The target is the transcription regulator AsnC/Lrp ligand binding domain-containing protein from the Terrabacteria group.

Target sequence: MVQAYVFIQAAMGKPSAVAEALRKLPEVRSAVVVTGPYDVIALVEADDLQVLGRVITEKIQTIEGVERTLTSLVTGI

Starting binder sequence: SNGKRHIVPIEMKNPDGFLALIRIVELVLANPNITQDEVIAEADRLIQGLSDKDKRKVKRQARKVYRQIRAQ

Computed backbone of the complex, before any changes:
Amino acid sequence: MVQAYVFIQAAMGKPSAVAEALRKLPEVRSAVVVTGPYDVIALVEADDLQVLGRVITEKIQTIEGVERTLTSLVTGI
Amino acid sequence: SNGKRHIVPIEMKNPDGFLALIRIVELVLANPNITQDEVIAEADRLIQGLSDKDKRKVKRQARKVYRQIRAQ
């Protein structure tokens, strides 16, 4: 299992809709609307890095209103 | 330990470029002795079909990934 925090800039008026769409994905553990330079933060979990990359590119980046994403992989200590 | 370790955020709209960077993260994590030059060589192999702009963006981020994981 691998995890990433995905930081999302959404189109004006879209942050809540984006967060709702993200929460419907089985790979998304949580999604919240936030203040600051990003609009939504999602915690994404997948079986491995390749599955994680495909979820982000195929299911998340394609949501209506998603304009930019930045992905921070969870690295263990 | 030098404190918390985080991967430099990956930002890449091109799906093949994004997946190449994921492969680079996987490569560096799995190979403790890999060098930065070896990482860039693999990135070059993975991204041959991308525009010159996207190739530069991938390689710049691949260097950051290498440094972040190695905690240099």
């Amino acid at each position: 299992m691998v995890q990433a925090y995905v930081f999302i800039q959404a189109a004006m008026g879209k942050p809540s809709a984006v967060a709702e769409a993200l929460r419907k994905l089985p790979e998304v553990r949580s999604a919240v609307v936030v203040t600051g330079p990003y609009d939504v933060i999602a915690l994404v979990e997948a079986d491995d890095l390749q599955v994680l990359g495909r979820v982000i590119t195929e299911k998340i980046q394609t949501i209506e209103g998603v304009e930019r994403t930045l992905t921070s992989l969870v690295t263990g200590i | 330990s030098n404190g918390k370790r985080h991967i430099v955020p990956i930002e890449m709209k091109n799906p093949d470029g994004f997946l190449a960077l994921i492969r680079i993260v996987e490569l560096v994590l799995a190979n403790p002795n890999i060098t930065q030059d070896e990482v860039i060589a693999e990135a070059d192999r993975l991204i041959q079909g991308l525009s010159d702009k996207d190739k530069r963006k991938v390689k710049r981020q691949a260097r950051k990934v290498y440094r972040q994981i190695r905690a240099q």

Every structure and outcome here is a computer prediction, with nothing measured in a lab.

## Variant 1

In the binder, Pro9 rests on target Leu70, and Ile22 on target Leu49 and Gln50. What does p.Pro9Asn + p.Ile22Ala do?

Result: Predicted binding is reduced from the start. Asn9 adds a hydrogen bond to target Ser72, but Ala22 reaches only target Leu49, and binder Glu26 loses its hydrogen bond to target Gln50. Thinner helix packing may outweigh the new bond.

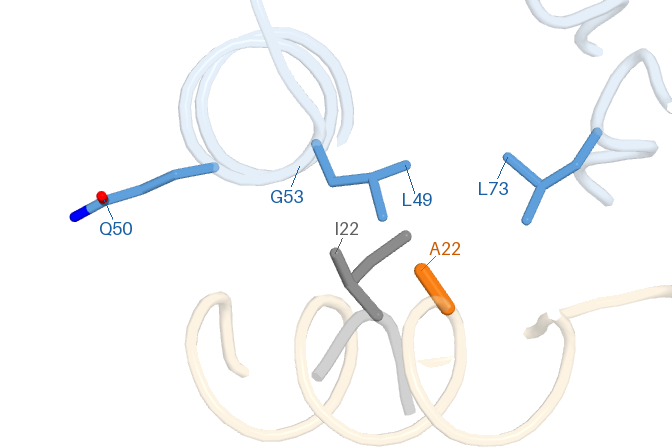
Binder change p.Ile22Ala, old side chain gray and new orange, with target Leu49, Gln50, Gly53 and Leu73 in blue. These views use one predicted model apiece and draw its polar contacts as dashes; the text counts only contacts that most of the models share.

## Variant 2

Binder Pro9 touches target Leu70, while binder Leu19 lies against target Gly53 and Arg54. How does p.Pro9Trp + p.Leu19Trp fare?

Result: It ranks worse, and the model cannot place the binder reliably. Either bulky ring could be crowding the interface.

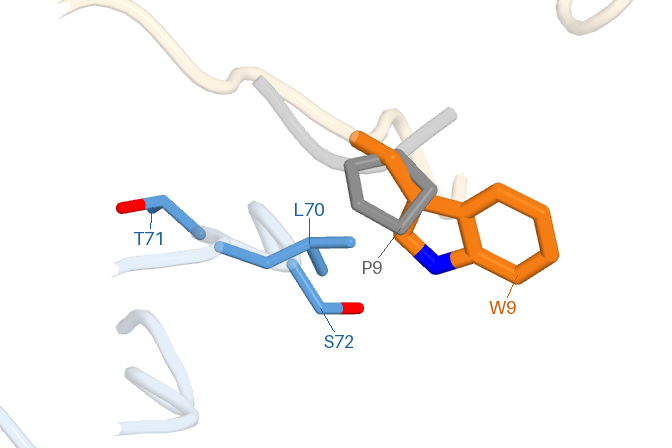
The p.Pro9Trp site with target Leu70, Thr71 and Ser72.

## Variant 3

Binder Ile10 pairs backbones with target Thr71, and binder Lys13 grazes target Gln61, Glu67 and Arg68. What follows from p.Ile10Val + p.Lys13Leu?

Result: The design is far less likely to bind, by the model, and its pose is uncertain. Valine keeps the same backbone groups, so the old contacts offer little explanation.

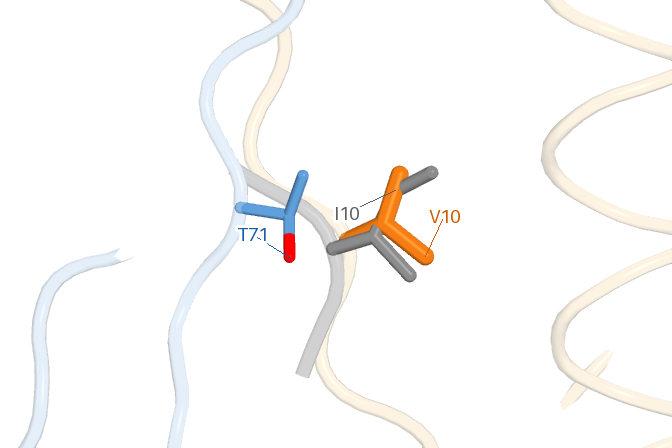
The p.Ile10Val site with target Thr71.

## Variant 4

On the binder's first helix, Glu26 leans on target Leu49 and hydrogen-bonds to target Gln50. What is the effect of p.Glu26Tyr?

Result: The change is predicted to be very harmful, leaving no dependable pose. A large ring probably cannot reproduce the carboxylate's bond to the glutamine amide.

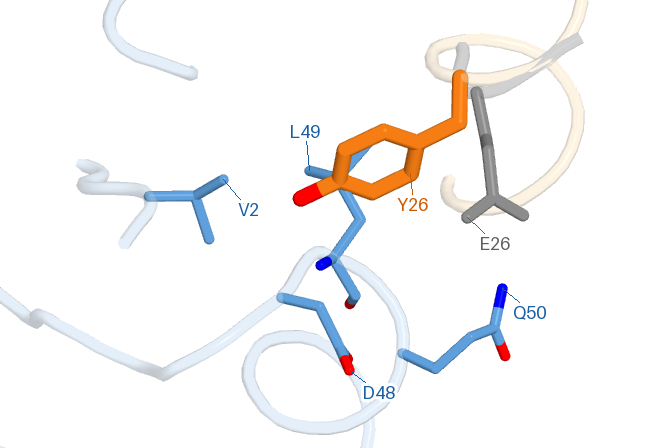
The p.Glu26Tyr variant overlaid on the earlier pose, near target Asp48, Leu49 and Gln50.

## Variant 5

In the binder's loops, Arg5 has a backbone hydrogen bond with target Thr75, and Lys13 brushes target Gln61, Glu67 and Arg68. How does p.Arg5Leu + p.Lys13Phe compare?

Result: Predicted binding is improved, and both changes enter the running best. Neither new residue makes firm contact, but binder Met12 trades a hydrogen bond to target Gln61 for packing there, and pairs backbones with target Thr69. The benefit may be indirect, through longer strand pairing.

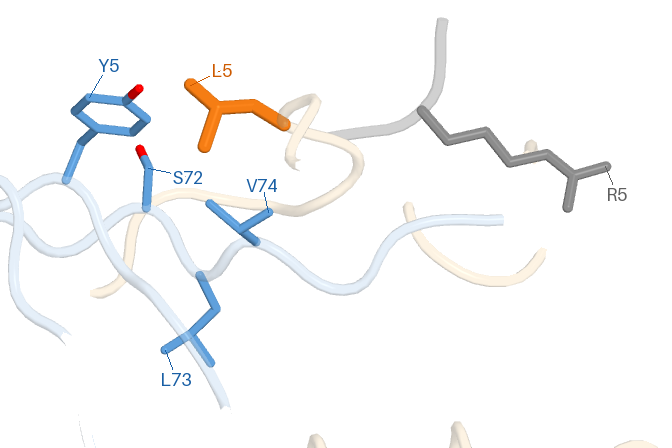
The p.Arg5Leu site, old binder overlaid on the new pose, with target Ser72, Leu73 and Val74.

## Variant 6

Pro9 sits in the binder's strand, against target Leu70. What happens with p.Pro9Thr?

Result: This ranks better and becomes the running best. Thr9 keeps that contact and hydrogen-bonds to target Ser72. Asparagine makes this bond too in variant 1, so threonine's preference for strands may also matter, or the accompanying alanine may mask a benefit there.

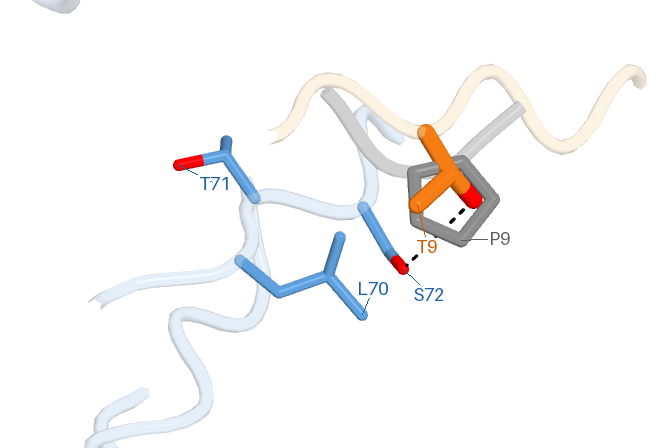
The p.Pro9Thr site with target Leu70, Thr71 and Ser72.

## Variant 7

Binder Lys4 and Ile7 only skim the target, whereas binder Met12 nestles against target Thr57, Gln61 and Thr69. What does p.Lys4Asn + p.Ile7Val + p.Met12Asn do?

Result: Together they are predicted to be harmful. Asn4 and Val7 stay peripheral. Asn12 keeps the backbone pairing and hydrogen-bonds to target Gln61, but loses methionine's nonpolar packing, a plausible source of the cost.

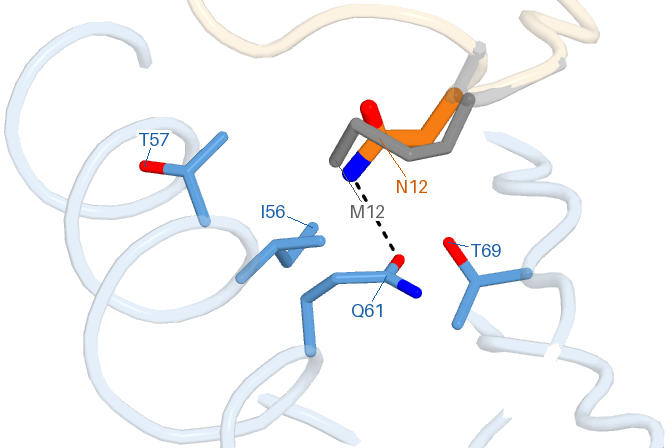
The p.Met12Asn site with target Ile56, Thr57, Gln61 and Thr69.

## Variant 8

Binder Glu11 forms a salt bridge with target Arg68. How does p.Glu11Asn fare?

Result: It ranks worse. Neutral Asn11 lies on target Leu70 instead. Binder Met12 loses its backbone pairing and some packing, while binder Phe13 meets target Gln61, Val66 and Glu67. The missing charge pair probably costs more than this rearrangement returns.

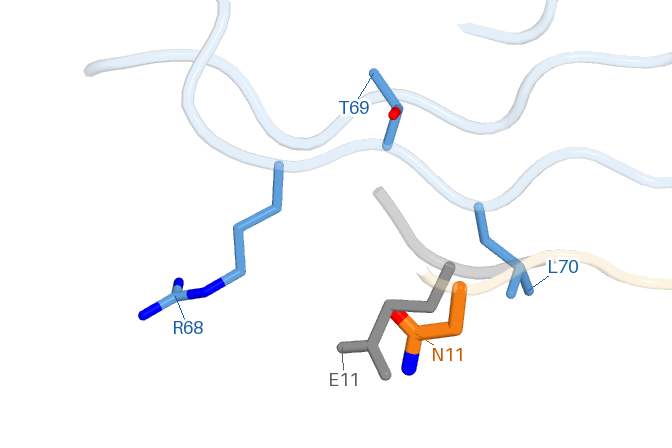
The p.Glu11Asn site with target Arg68, Thr69 and Leu70.

## Variant 9

Binder Val8 pairs with and packs against target Leu73, binder Pro15 touches target Thr57, and binder Glu26 meets target Leu49 and Gln50. What comes of p.Val8Ser + p.Pro15Tyr + p.Glu26Lys?

Result: Predicted binding is greatly reduced, and no trustworthy pose emerges. Lost nonpolar packing, added bulk or reversed charge could each contribute.

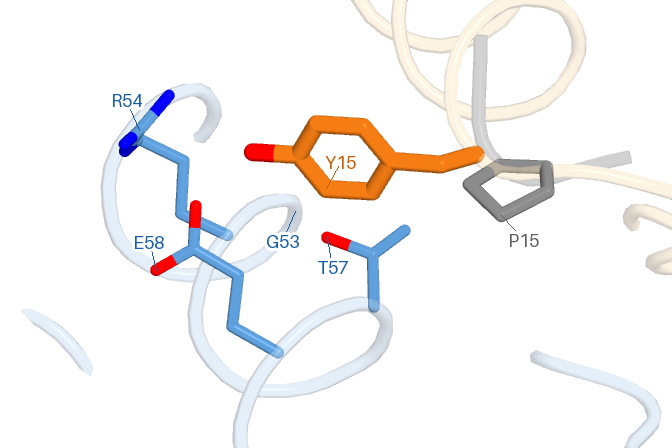
The p.Pro15Tyr site overlaid on the earlier pose, with target Arg54, Thr57 and Glu58.

## Variant 10

Binder Glu11 pairs its charge with target Arg68, while Lys64, on the binder's third helix, has no lasting target contact. What about p.Glu11Asn + p.Lys64Ala?

Result: By the model, this design is less likely to bind. Contacts shift as in variant 8 and Ala64 stays uninvolved, again suggesting the lost salt bridge as the cause.

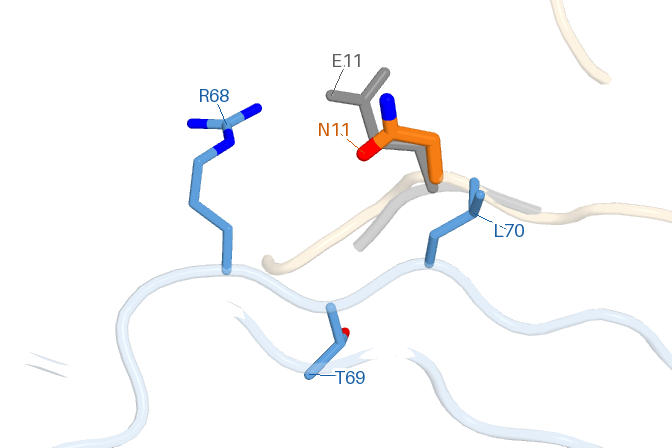
Target Arg68, Thr69 and Leu70 around binder change p.Glu11Asn.

## Variant 11

Along the binder's first helix, Ile22 contacts target Leu49 and Leu73, Arg23 target Gln50, and Leu29 target Thr75. How does p.Ile22Phe + p.Arg23Asn + p.Leu29Thr compare?

Result: It ranks far worse, without a reliable placement. Phenylalanine may overfill the space by the two target leucines, though the other changes could share the blame.

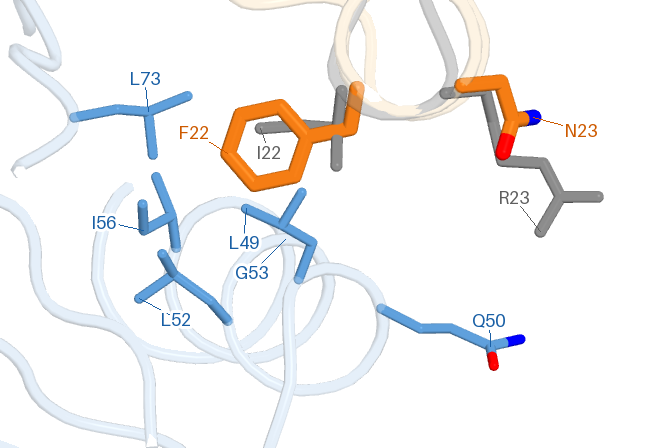
The p.Ile22Phe + p.Arg23Asn sites with target Leu49, Gln50 and Leu73.

## Variant 12

Binder Arg23 touches target Gln50, to which binder Glu26 hydrogen-bonds, and binder Leu29 rests on target Thr75. What does p.Arg23Asp + p.Glu26Lys + p.Leu29Tyr do?

Result: Predicted binding is essentially unchanged, so the running best stays. Lys26 touches only target Leu49, and Tyr29 hardly reaches target Thr75. Asp23 now hydrogen-bonds to target Gln50, so an acid one helical turn away may stand in for the glutamate.

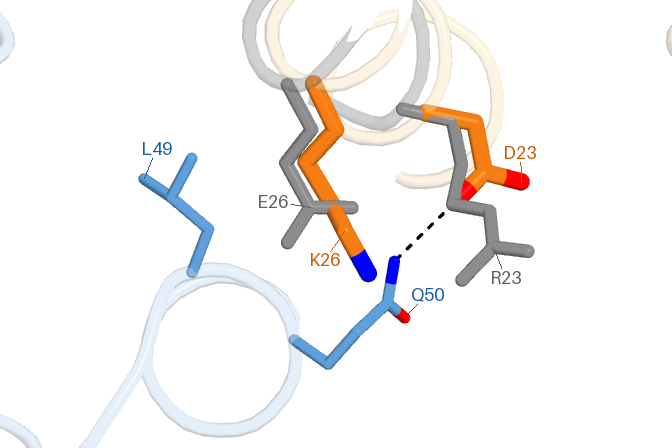
The p.Arg23Asp + p.Glu26Lys sites with target Leu49 and Gln50.

## Variant 13

Binder Val8 engages target Leu73 through both backbone pairing and packing. What is the effect of p.Val8Phe?

Result: It is predicted to be very harmful. Phe8 keeps both contacts and adds target Thr75, while binder His6 and Met12 lose packing. The ring may disturb how the strand sits, but the contacts do not fully explain so large a drop.

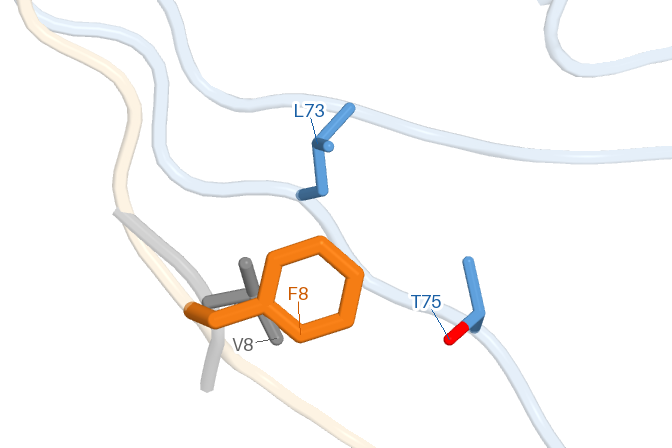
The p.Val8Phe site with target Leu73 and Thr75.

## Variant 14

Binder His6 and Leu29 both contact target Thr75, and binder Glu11 bridges to target Arg68. What follows from p.His6Tyr + p.Glu11Asn + p.Leu29Ile?

Result: The design is more likely to bind, by the model, and all three changes join the running best. Tyr6 keeps the backbone pairing with target Thr75, Asn11 lies on target Leu70, and Ile29 reaches target Ile77. Binder Leu5 and Phe13 gain packing as Met12 loses it. Since p.Glu11Asn alone ranks worse, the gain presumably involves one or both partners, perhaps through the new contact between isoleucines.

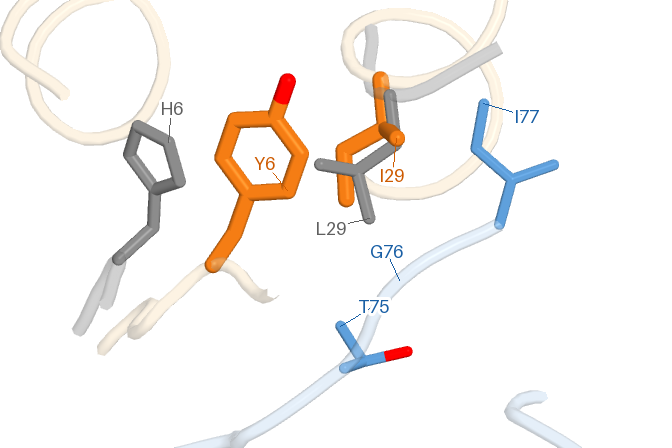
The p.His6Tyr + p.Leu29Ile sites with target Thr75, Gly76 and Ile77.

## Variant 15

Binder Ile22 spans target Leu49 and Leu73, and binder Glu26 hydrogen-bonds to target Gln50. How does p.Ile22Val + p.Glu26Arg fare?

Result: Predicted binding is reduced. Both new side chains touch only target Leu49, and binder Thr9 loses its bond to target Ser72. Valine may be too short, and no added acid covers for the glutamate.

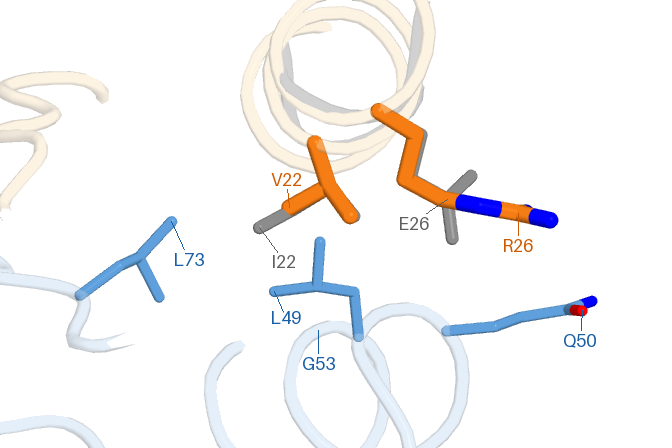
The p.Ile22Val + p.Glu26Arg sites with target Leu49, Gln50 and Leu73.

## Variant 16

Binder Tyr6 and Val8 pair with target Thr75 and Leu73 respectively, while binder Phe18 covers target Gly53, Ile56, Thr57 and Thr71. What happens with p.Tyr6Phe + p.Val8Phe + p.Phe18Leu?

Result: The combination ranks far worse. Backbone pairing survives and Phe6 reaches target Ile77, but Leu18 retains only target Thr57. Given variant 13, Phe8 is the leading suspect.

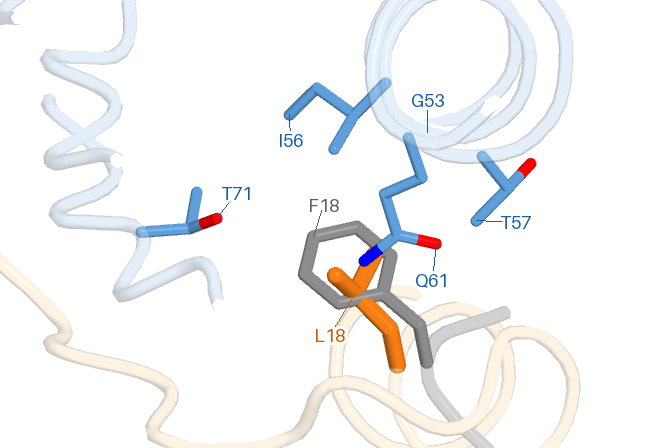
The p.Phe18Leu site with target Gly53, Ile56, Thr57 and Thr71.

## Variant 17

Binder Val8 and Ile22 share target Leu73, and binder Glu26 engages target Leu49 and Gln50. What does p.Val8Glu + p.Ile22Leu + p.Glu26Ala do?

Result: Predicted binding is sharply reduced, and the pose is unresolved. A charge beside target Leu73 and the removal of a hydrogen-bond partner for target Gln50 are both plausible causes.

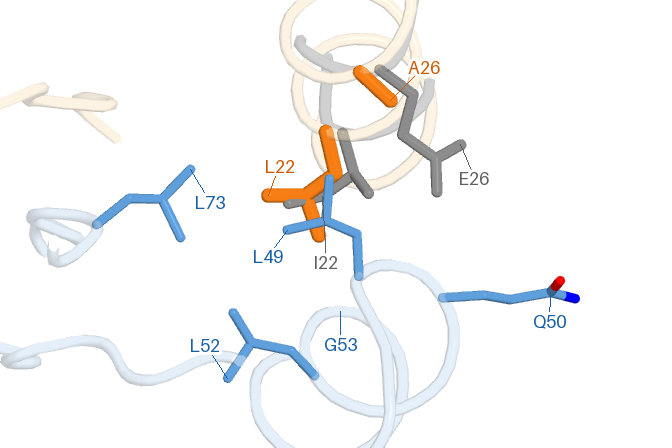
The p.Ile22Leu + p.Glu26Ala sites with target Leu49, Gln50 and Leu73.

## Variant 18

Binder Phe13 now sits among target Gln61, Val66, Glu67, Arg68 and Thr69. What comes of p.Phe13Tyr?

Result: The design is much less likely to bind, by the model. Tyr13 merely brushes target Gln61, and binder Thr9 loses its bond to target Ser72. The added hydroxyl may lack room or a polar partner where the ring sat.

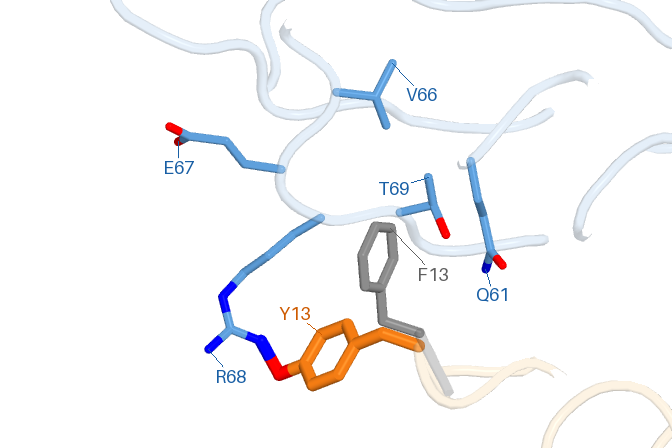
The p.Phe13Tyr site with target Gln61, Val66, Glu67, Arg68 and Thr69.

## Variant 19

Binder Leu5 touches target Thr75, and binder Phe18 lies across target Gly53, Ile56, Thr57 and Thr71. How does p.Leu5Arg + p.Phe18Leu compare?

Result: The pair is predicted to be roughly harmless and is not carried forward. Arg5 makes only glancing contact, while Leu18 holds target Ile56 and Thr57. A smaller hydrophobic side chain apparently suffices here.

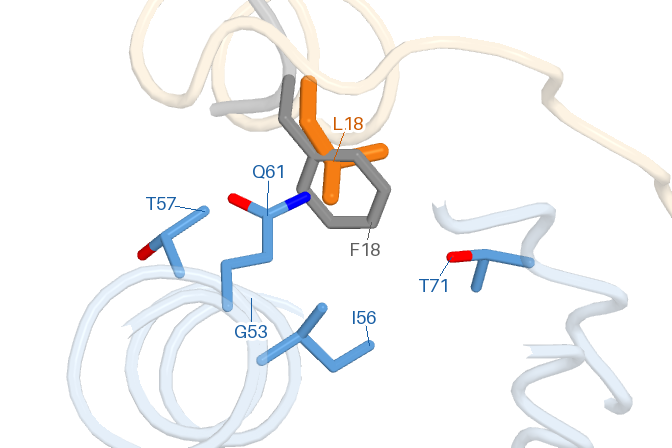
Target Gly53, Ile56, Thr57 and Thr71 around binder change p.Phe18Leu.

## What the predictions favor

The overall best is variant 14, which ranks far better than the start and carries p.Arg5Leu + p.His6Tyr + p.Pro9Thr + p.Glu11Asn + p.Lys13Phe + p.Leu29Ile.

Final binder sequence: SNGKLYIVTINMFNPDGFLALIRIVELVIANPNITQDEVIAEADRLIQGLSDKDKRKVKRQARKVYRQIRAQ

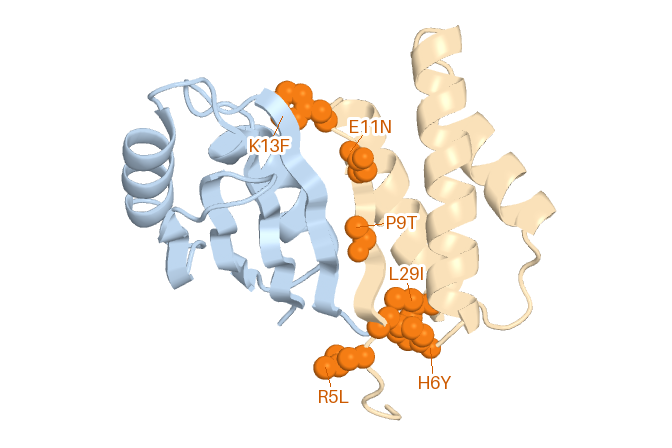
The final complex, target pale blue and binder pale orange, with side chains that differ from the start as orange spheres.

The predictions favor a binder strand whose positions 6, 8 and 10 pair backbones with target Thr75, Leu73 and Thr71. Compact, branched side chains suit it: valine at 8, and threonine at 9 to bond with target Ser72. The following loop favors phenylalanine at 13, beside target Gln61 and Val66. At binder position 11, an acid facing target Arg68 beats asparagine when tested alone, although the best design does without it.

On the binder's first helix, they favor phenylalanine or possibly leucine at 18 against target Ile56 and Thr57, isoleucine at 22 across target Leu49 and Leu73, and perhaps isoleucine at 29 by target Ile77. Target Gln50 appears to want an acidic partner, from binder position 26 or possibly 23.

The clearest things to avoid in the binder are phenylalanine at 8 and tyrosine at 13 or 26, each predicted to be very harmful alone. Polar residues at 8 and replacements for Ile22 also rank worse, though they are tested only alongside other changes.